# Designing a nanobody against a Mesorhizobium gene transfer agent family protein

The target, a gene transfer agent family protein from an unclassified Mesorhizobium: MSASDKFTVAAHFGDGDKDFCLKSKTGDSLDLLRELERKFDAGIFVLFRQIYSGTYRLDVIREVIRTGLIGGGATTQEAAALIKTYFDHEPLTEHAALALEVLGAILFGKGEAVPAEFAA

The starting nanobody: DVQLVESGGGLVQAGGSLRVSCAASGRTRSTKGMGWFRQAPGKEREFVAAILRRSGTTYYADSVKGRFTISRDSAKNTVYLQMNSLKPEDTAVYYCAASRSLPILNLFEPEDYDYWGQGTQVTVSS

Structure prediction before any mutation:
């Protein structure tokens, strides 16, 4: 799958380059986003702002990355194994930066400026 | 504790190409992104392009999209700006900048960057 998709972030994680996307490959393309919203009882924009402002919870970062791996082509088992094996290998702020990019890609498109109302 | 040194500026004819480079040294692992700004005489410093350290995602000002390409070496300590189809309006001092900030989505403003190079002059003649 090409990294040129504006909703997919390509980045190194654990043992190699991975694709991260919050669109579901099967069923309704919004299912992964709904799962995140349900799990944290918060809208996707709220989760984005929490990461942006540094007020995020650890589990949000971990789950965005795990869910992104699934949307990027990993099975649920593969994504869980990658997280279990490698999440502790990088500082949390590195993961926060990645999670912010993954959410930003689905909200605004990869490489697009963030509207000023989200920066406030 | 991070030093940025630009090189590669010069004089070029309109329609030509030029590549500027920025070498980072010091505690470079603390940076989350690097970018290029430019400043023409009498104008404020304006965003040109940025690249994120973790993902390599690139961002461009609208005025340079399709003409300029930001890239980096495999060690991620040197960043390049390839400038094609140059116009006299691109004449400016080009500054390299680096940010330690986690929020990378505001890397379009000079205030978002913690370290700055001395600049390299790019002059495009008509």

The site combines a target helix bearing acidic Glu94 and Glu101 with a largely nonpolar patch around Phe48, Tyr52 and Val114. The binder's CDR1 and CDR2 loops meet the helix, while CDR3 extends across to the patch. Numbering runs sequentially along each chain, without an antibody scheme. Every structure and outcome here is computed, and none is measured.

## 1. Candidate p.Ser55Lys

What happens when p.Ser55Lys puts a positive charge in CDR2?

Prediction: The candidate ranks worse, so the starting design stays. Binder Ser55 hydrogen-bonds to target Glu101. Lysine could in principle pair with that acid, but the complex cannot be modelled reliably, perhaps because the side chain is too long.

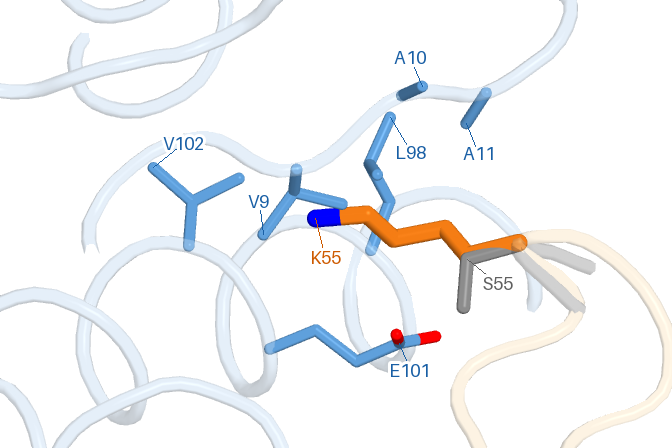
Mutation p.Ser55Lys overlaid on the earlier pose, with the old side chain gray, the new one orange, and target residues including Leu98 and Glu101 blue. In every panel, a dashed line is a polar contact in that particular model; a bond that most other predictions lack is treated as absent in the text.

## 2. Candidate p.Ser55Tyr

How does p.Ser55Tyr fare at the same position?

Prediction: It is predicted to weaken binding and is dropped. Serine's bond to target Glu101 gives way to an uncertain binding arrangement. Tyrosine also has a hydroxyl, but may hold it too far from the backbone.

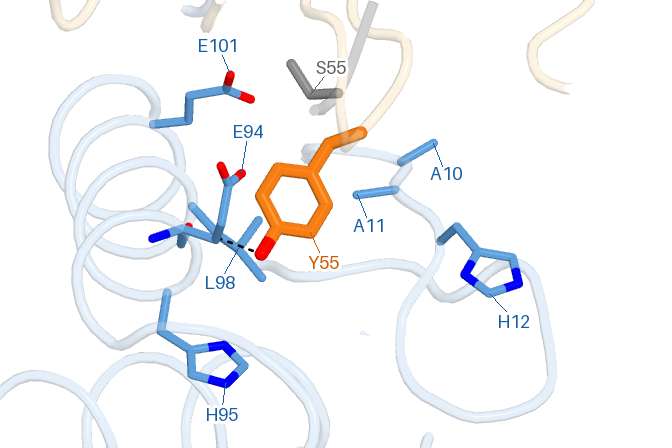
Mutation p.Ser55Tyr with target His12, Glu94, Leu98 and Glu101.

## 3. Candidate p.Arg54Ile

What follows when p.Arg54Ile removes a charge from CDR2?

Prediction: The candidate ranks better and becomes the best design so far. Binder Arg54 forms a salt bridge with target Glu94, hydrogen-bonds to the His12 backbone and touches Leu98. Isoleucine instead rests against target Ala97 and Leu98, a nonpolar surface that plausibly suits it. Elsewhere, binder Arg29 gains a salt bridge to target Glu90 and binder Thr57 loses its hydrogen bond to target Glu101, so the effect may not be purely local.

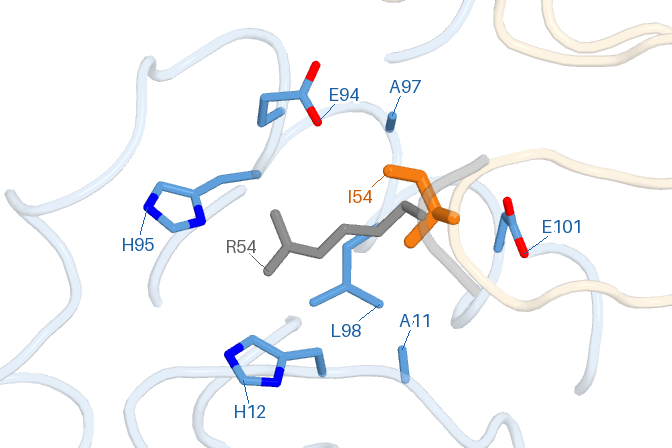
Mutation p.Arg54Ile with target His12, Glu94, Ala97 and Leu98.

## 4. Candidate p.Lys32Tyr/p.Phe108Trp

What does p.Lys32Tyr/p.Phe108Trp do by changing CDR1 and CDR3 together?

Prediction: The pair is predicted to strengthen binding, and both mutations are carried forward. Binder Lys32 at this stage touches target Ala97; tyrosine keeps that contact and adds a hydrogen bond to target Thr93. Binder Phe108 lies against target Ala113, while the broader tryptophan also covers Val114 and Pro115. Either mutation, or both, could account for the gain.

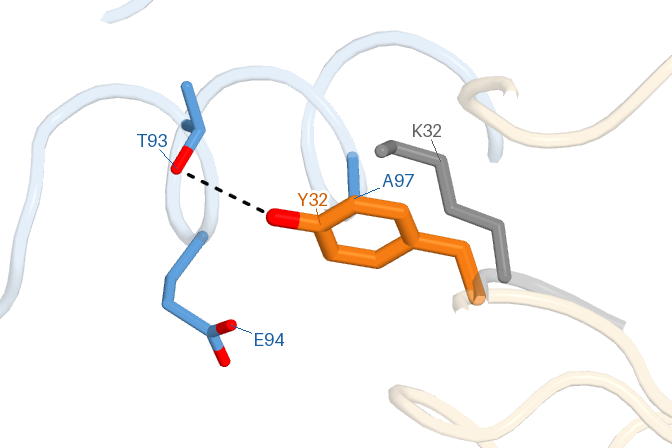
Mutation p.Lys32Tyr with target Thr93, Glu94 and Ala97.

## 5. Candidate p.Leu105Thr

How does CDR3 respond to the smaller, more polar side chain of p.Leu105Thr?

Prediction: The candidate ranks far worse and is discarded. Binder Leu105 nestles among target Phe48, Tyr52, Val114 and Ala119. Threonine adds a hydrogen bond to Tyr52 but no longer reaches Phe48, and binder Trp108 loses target Val114. Filling this hydrophobic patch seems to matter more than adding a polar bond.

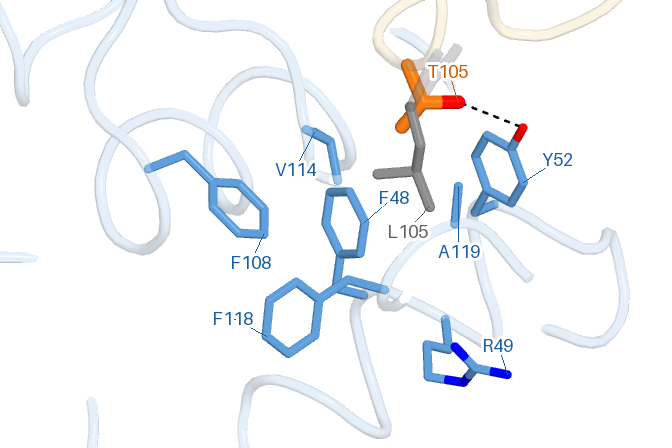
Mutation p.Leu105Thr with target Phe48, Tyr52, Val114 and Ala119.

## 6. Candidate p.Leu52Phe

What is the effect of placing a ring in CDR2 with p.Leu52Phe?

Prediction: The predicted effect is negative, so leucine stays. Both side chains lean on target Glu101, and binder Ile104 even gains contact with target Tyr52. The contacts do not explain the decline.

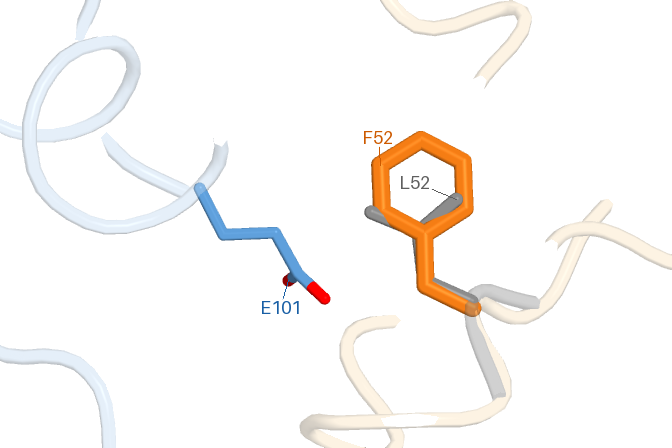
Mutation p.Leu52Phe beside target Glu101.

## 7. Candidate p.Ile104Pro/p.Leu105Thr

What if neighbouring CDR3 residues change together, as in p.Ile104Pro/p.Leu105Thr?

Prediction: The pair ranks worse and is not kept. Binder Ile104 only grazes target Tyr52, whereas proline sits against target Leu100. Threonine at binder position 105 retains Tyr52 but gives up target Phe48, Val114 and Ala119. Given candidate 5, threonine is the likely liability; proline is not tested alone.

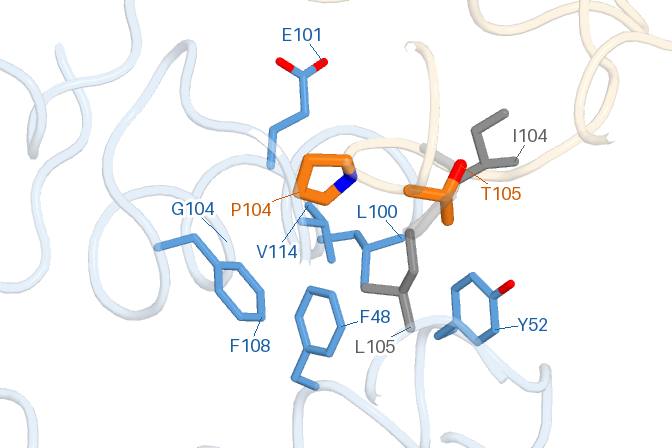
Mutations p.Ile104Pro/p.Leu105Thr with target Phe48, Tyr52, Leu100 and Val114.

## 8. Candidate p.Gly33Ser

What comes of adding a small CDR1 side chain through p.Gly33Ser?

Prediction: The mutation is predicted to be advantageous and joins the best design so far. Neither glycine nor serine touches the target consistently. However, binder Leu102, Ile104 and Asn106 gain contacts with target Tyr52, Glu101 and Ala116, respectively. Serine is less flexible than glycine and may help indirectly by settling the loops.

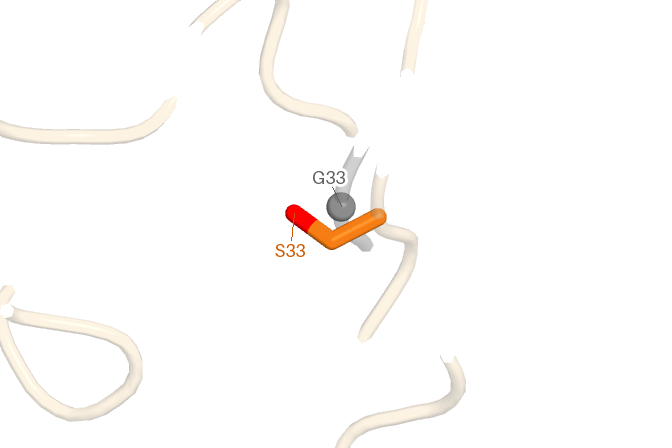
Mutation p.Gly33Ser, with no target residue near enough to draw.

## 9. Candidate p.Ser55Leu/p.Asn106Leu

How does p.Ser55Leu/p.Asn106Leu, which makes two polar positions nonpolar, compare?

Prediction: It is predicted to weaken binding greatly and is set aside. Beforehand, binder Ser55 bonds to target Glu101, while binder Asn106 in CDR3 hydrogen-bonds to the backbones of target Val114 and Ala116. The variant has no dependable placement on the target, and the two mutations' contributions cannot be separated.

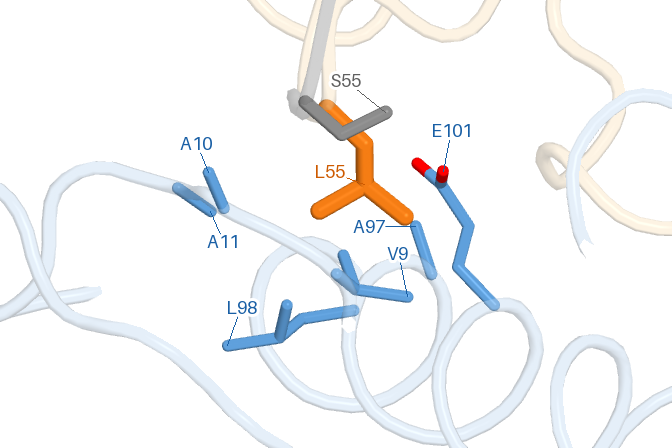
Mutation p.Ser55Leu overlaid on the earlier pose, near target Ala97, Leu98 and Glu101.

## 10. Candidate p.Leu52Arg

What does a positive charge introduced by p.Leu52Arg do in CDR2?

Prediction: The predicted effect is strongly negative, and leucine is retained. Like leucine, arginine lies against target Glu101, forming no salt bridge, while binder Leu102 loses target Tyr52. A nearby acid does not guarantee a charge pair.

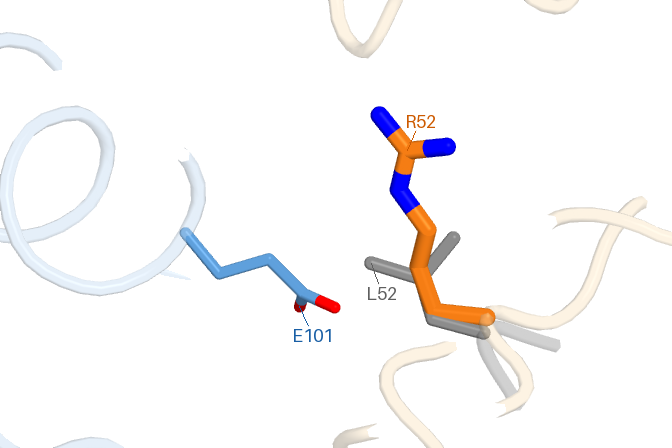
Mutation p.Leu52Arg beside target Glu101.

## 11. Candidate p.Trp108Pro

What happens when p.Trp108Pro exchanges a CDR3 aromatic for proline?

Prediction: The candidate ranks worse, so tryptophan stays. Binder Trp108 covers target Ala113, Val114 and Pro115, whereas proline makes no lasting contact. Binder Leu105 also loses target Phe48, and binder Asn106 stops resting on target Ala116, suggesting that the large ring supports its neighbours.

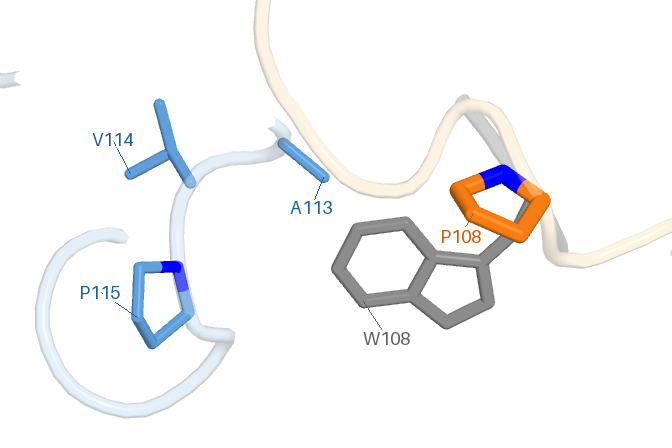
Mutation p.Trp108Pro with target Ala113, Val114 and Pro115.

## 12. Candidate p.Arg29Tyr

How does p.Arg29Tyr, trading charge for a ring in CDR1, fare?

Prediction: It is predicted to be highly damaging and is dropped. Binder Arg29 forms salt bridges with target Glu90 and Glu94; tyrosine finds no stable partner. Binder Tyr32 also loses target Thr93 and Ala97, and binder Leu102 loses target Tyr52. New backbone hydrogen bonds from binder Ile54 and Ser55 to target Glu101 apparently cannot compensate. The arginine probably anchors CDR1.

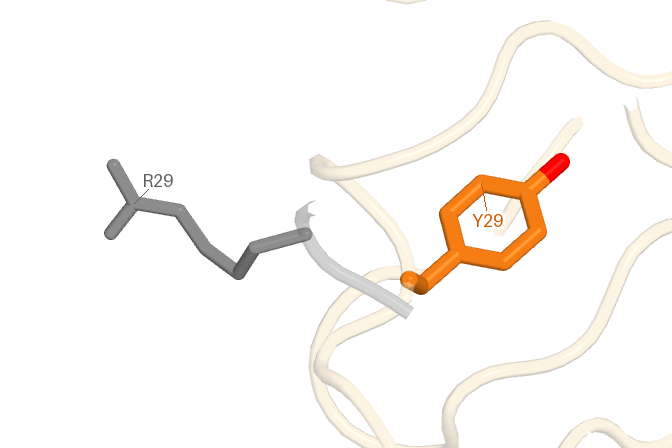
Mutation p.Arg29Tyr with the old binder overlaid on the new pose and no target residue near enough to draw.

## 13. Candidate p.Ile104Asp

What follows when p.Ile104Asp places an acid in CDR3?

Prediction: The candidate ranks far worse and is discarded. Binder Ile104 rests on target Leu100 and Glu101, but the aspartate variant yields no trustworthy arrangement. Lost nonpolar contact and repulsion from Glu101 are plausible causes.

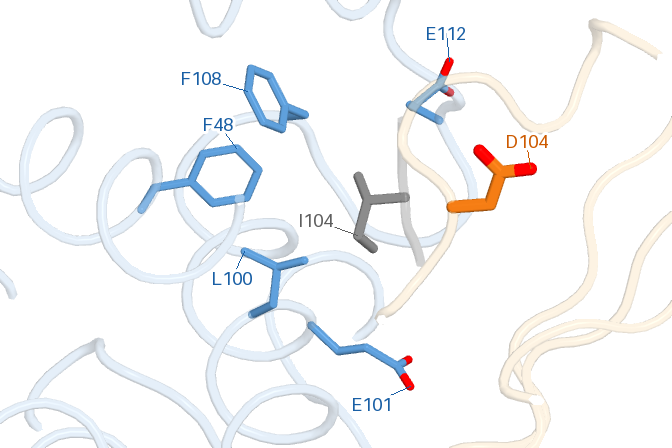
Mutation p.Ile104Asp overlaid on the earlier pose, near target Phe48, Leu100 and Glu101.

## 14. Candidate p.Leu107Gln

What is the effect of an amide in CDR3, from p.Leu107Gln?

Prediction: It is predicted to weaken binding and is not adopted. Neither residue engages the target steadily, yet binder Leu102, Asn106 and Trp108 lose their packing against target Tyr52, Ala116 and Val114, respectively. Leucine may help shape the loop.

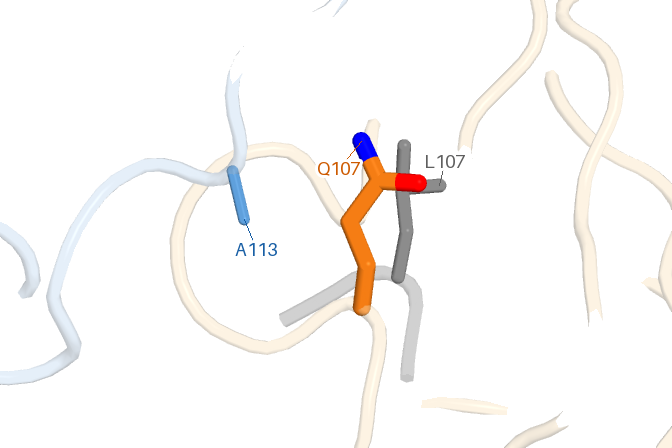
Mutation p.Leu107Gln near target Ala113.

## 15. Candidate p.Ser55Ala

What happens when p.Ser55Ala removes a hydroxyl from CDR2?

Prediction: The predicted effect is strongly negative, so serine stays. Alanine cannot make serine's hydrogen bond to target Glu101, and the binder's position becomes uncertain. Since smaller and larger replacements both fare poorly, a precisely placed hydroxyl is probably what matters.

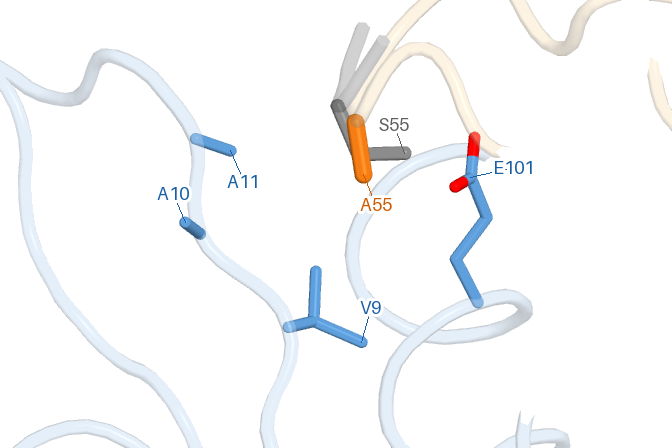
Mutation p.Ser55Ala with target Val9, Ala10, Ala11 and Glu101.

## 16. Candidate p.Leu52Asn

How does p.Leu52Asn, a polar replacement of similar size, compare?

Prediction: It ranks far worse and is set aside. Asparagine hydrogen-bonds to target Glu101 where leucine simply rests against it. Meanwhile, binder Tyr32 loses its bond to target Thr93, and binder Tyr59 and Pro103 lose target Glu112 and Ala97, respectively. Taken with phenylalanine and arginine, this suggests a preference for a medium-sized aliphatic residue.

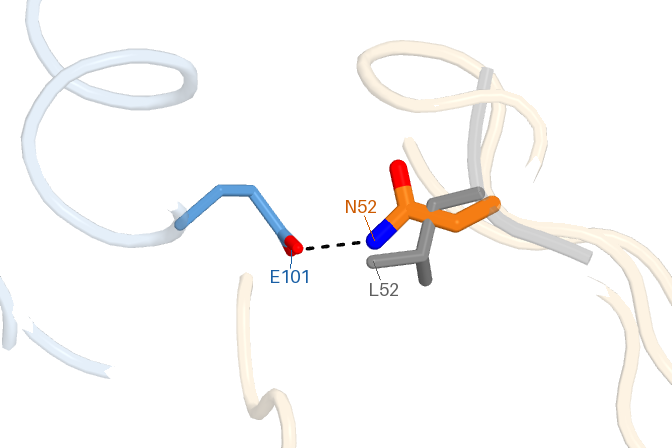
Mutation p.Leu52Asn beside target Glu101.

## 17. Candidate p.Leu107Trp

What does p.Leu107Trp do by enlarging a CDR3 side chain?

Prediction: It is predicted to be very damaging and is not kept. Unlike leucine, tryptophan reaches target Ala113, but binder Tyr59, Leu102 and Asn106 lose their packing against target Glu112, Tyr52 and Ala116, respectively. As with glutamine, replacing this leucine appears to disturb the surrounding interface.

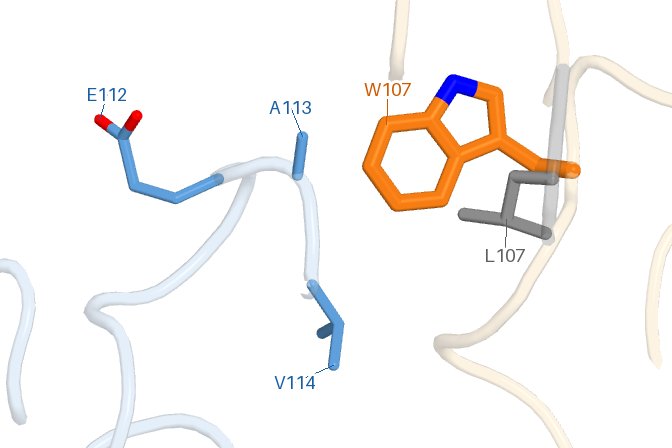
Mutation p.Leu107Trp with target Glu112, Ala113 and Val114.

## The final design

The overall best is candidate 8, carrying p.Lys32Tyr/p.Gly33Ser/p.Arg54Ile/p.Phe108Trp. It ranks far better than the start, and its interface is modelled with confidence.

Its sequence: DVQLVESGGGLVQAGGSLRVSCAASGRTRSTYSMGWFRQAPGKEREFVAAILRISGTTYYADSVKGRFTISRDSAKNTVYLQMNSLKPEDTAVYYCAASRSLPILNLWEPEDYDYWGQGTQVTVSS

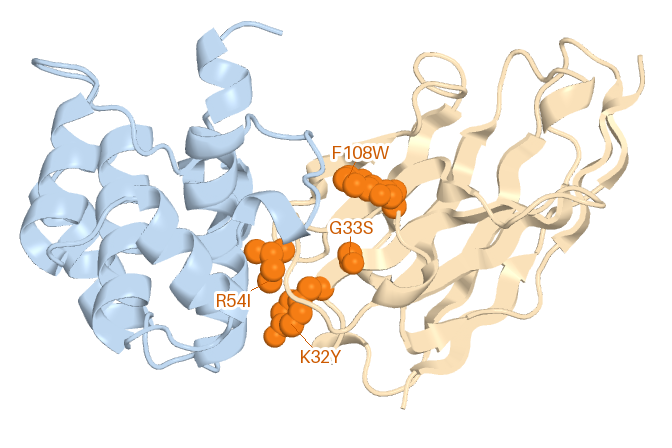
The whole final complex, with the target pale blue, the binder pale orange and side chains that differ from the start as orange spheres.

## What this target wants from a binder

Around the acidic helix, the predictions favor well-placed polar partners: binder Arg29 for target Glu90 and Glu94, and the small hydroxyl of binder Ser55 for target Glu101. Binder Arg53 also pairs with target Glu94, though it is never varied. Nearby, they favor aliphatic residues, with binder Leu52 against target Glu101 and binder Ile54 against target Leu98.

In CDR3, they favor hydrophobic coverage: binder Ile104 on target Leu100, binder Leu105 among target Phe48, Tyr52 and Val114, and binder Trp108 over target Ala113 to Pro115. Binder Tyr32 and Asn106 supply hydrogen bonds, though neither is tested alone, while binder Ser33 and Leu107 seem to help indirectly.

The predictions disfavor replacing binder Arg29 or Ser55, making binder positions 52, 104, 105 or 107 polar, and enlarging 52 or 107. A new contact is best judged alongside whatever the rest of the interface gives up for it.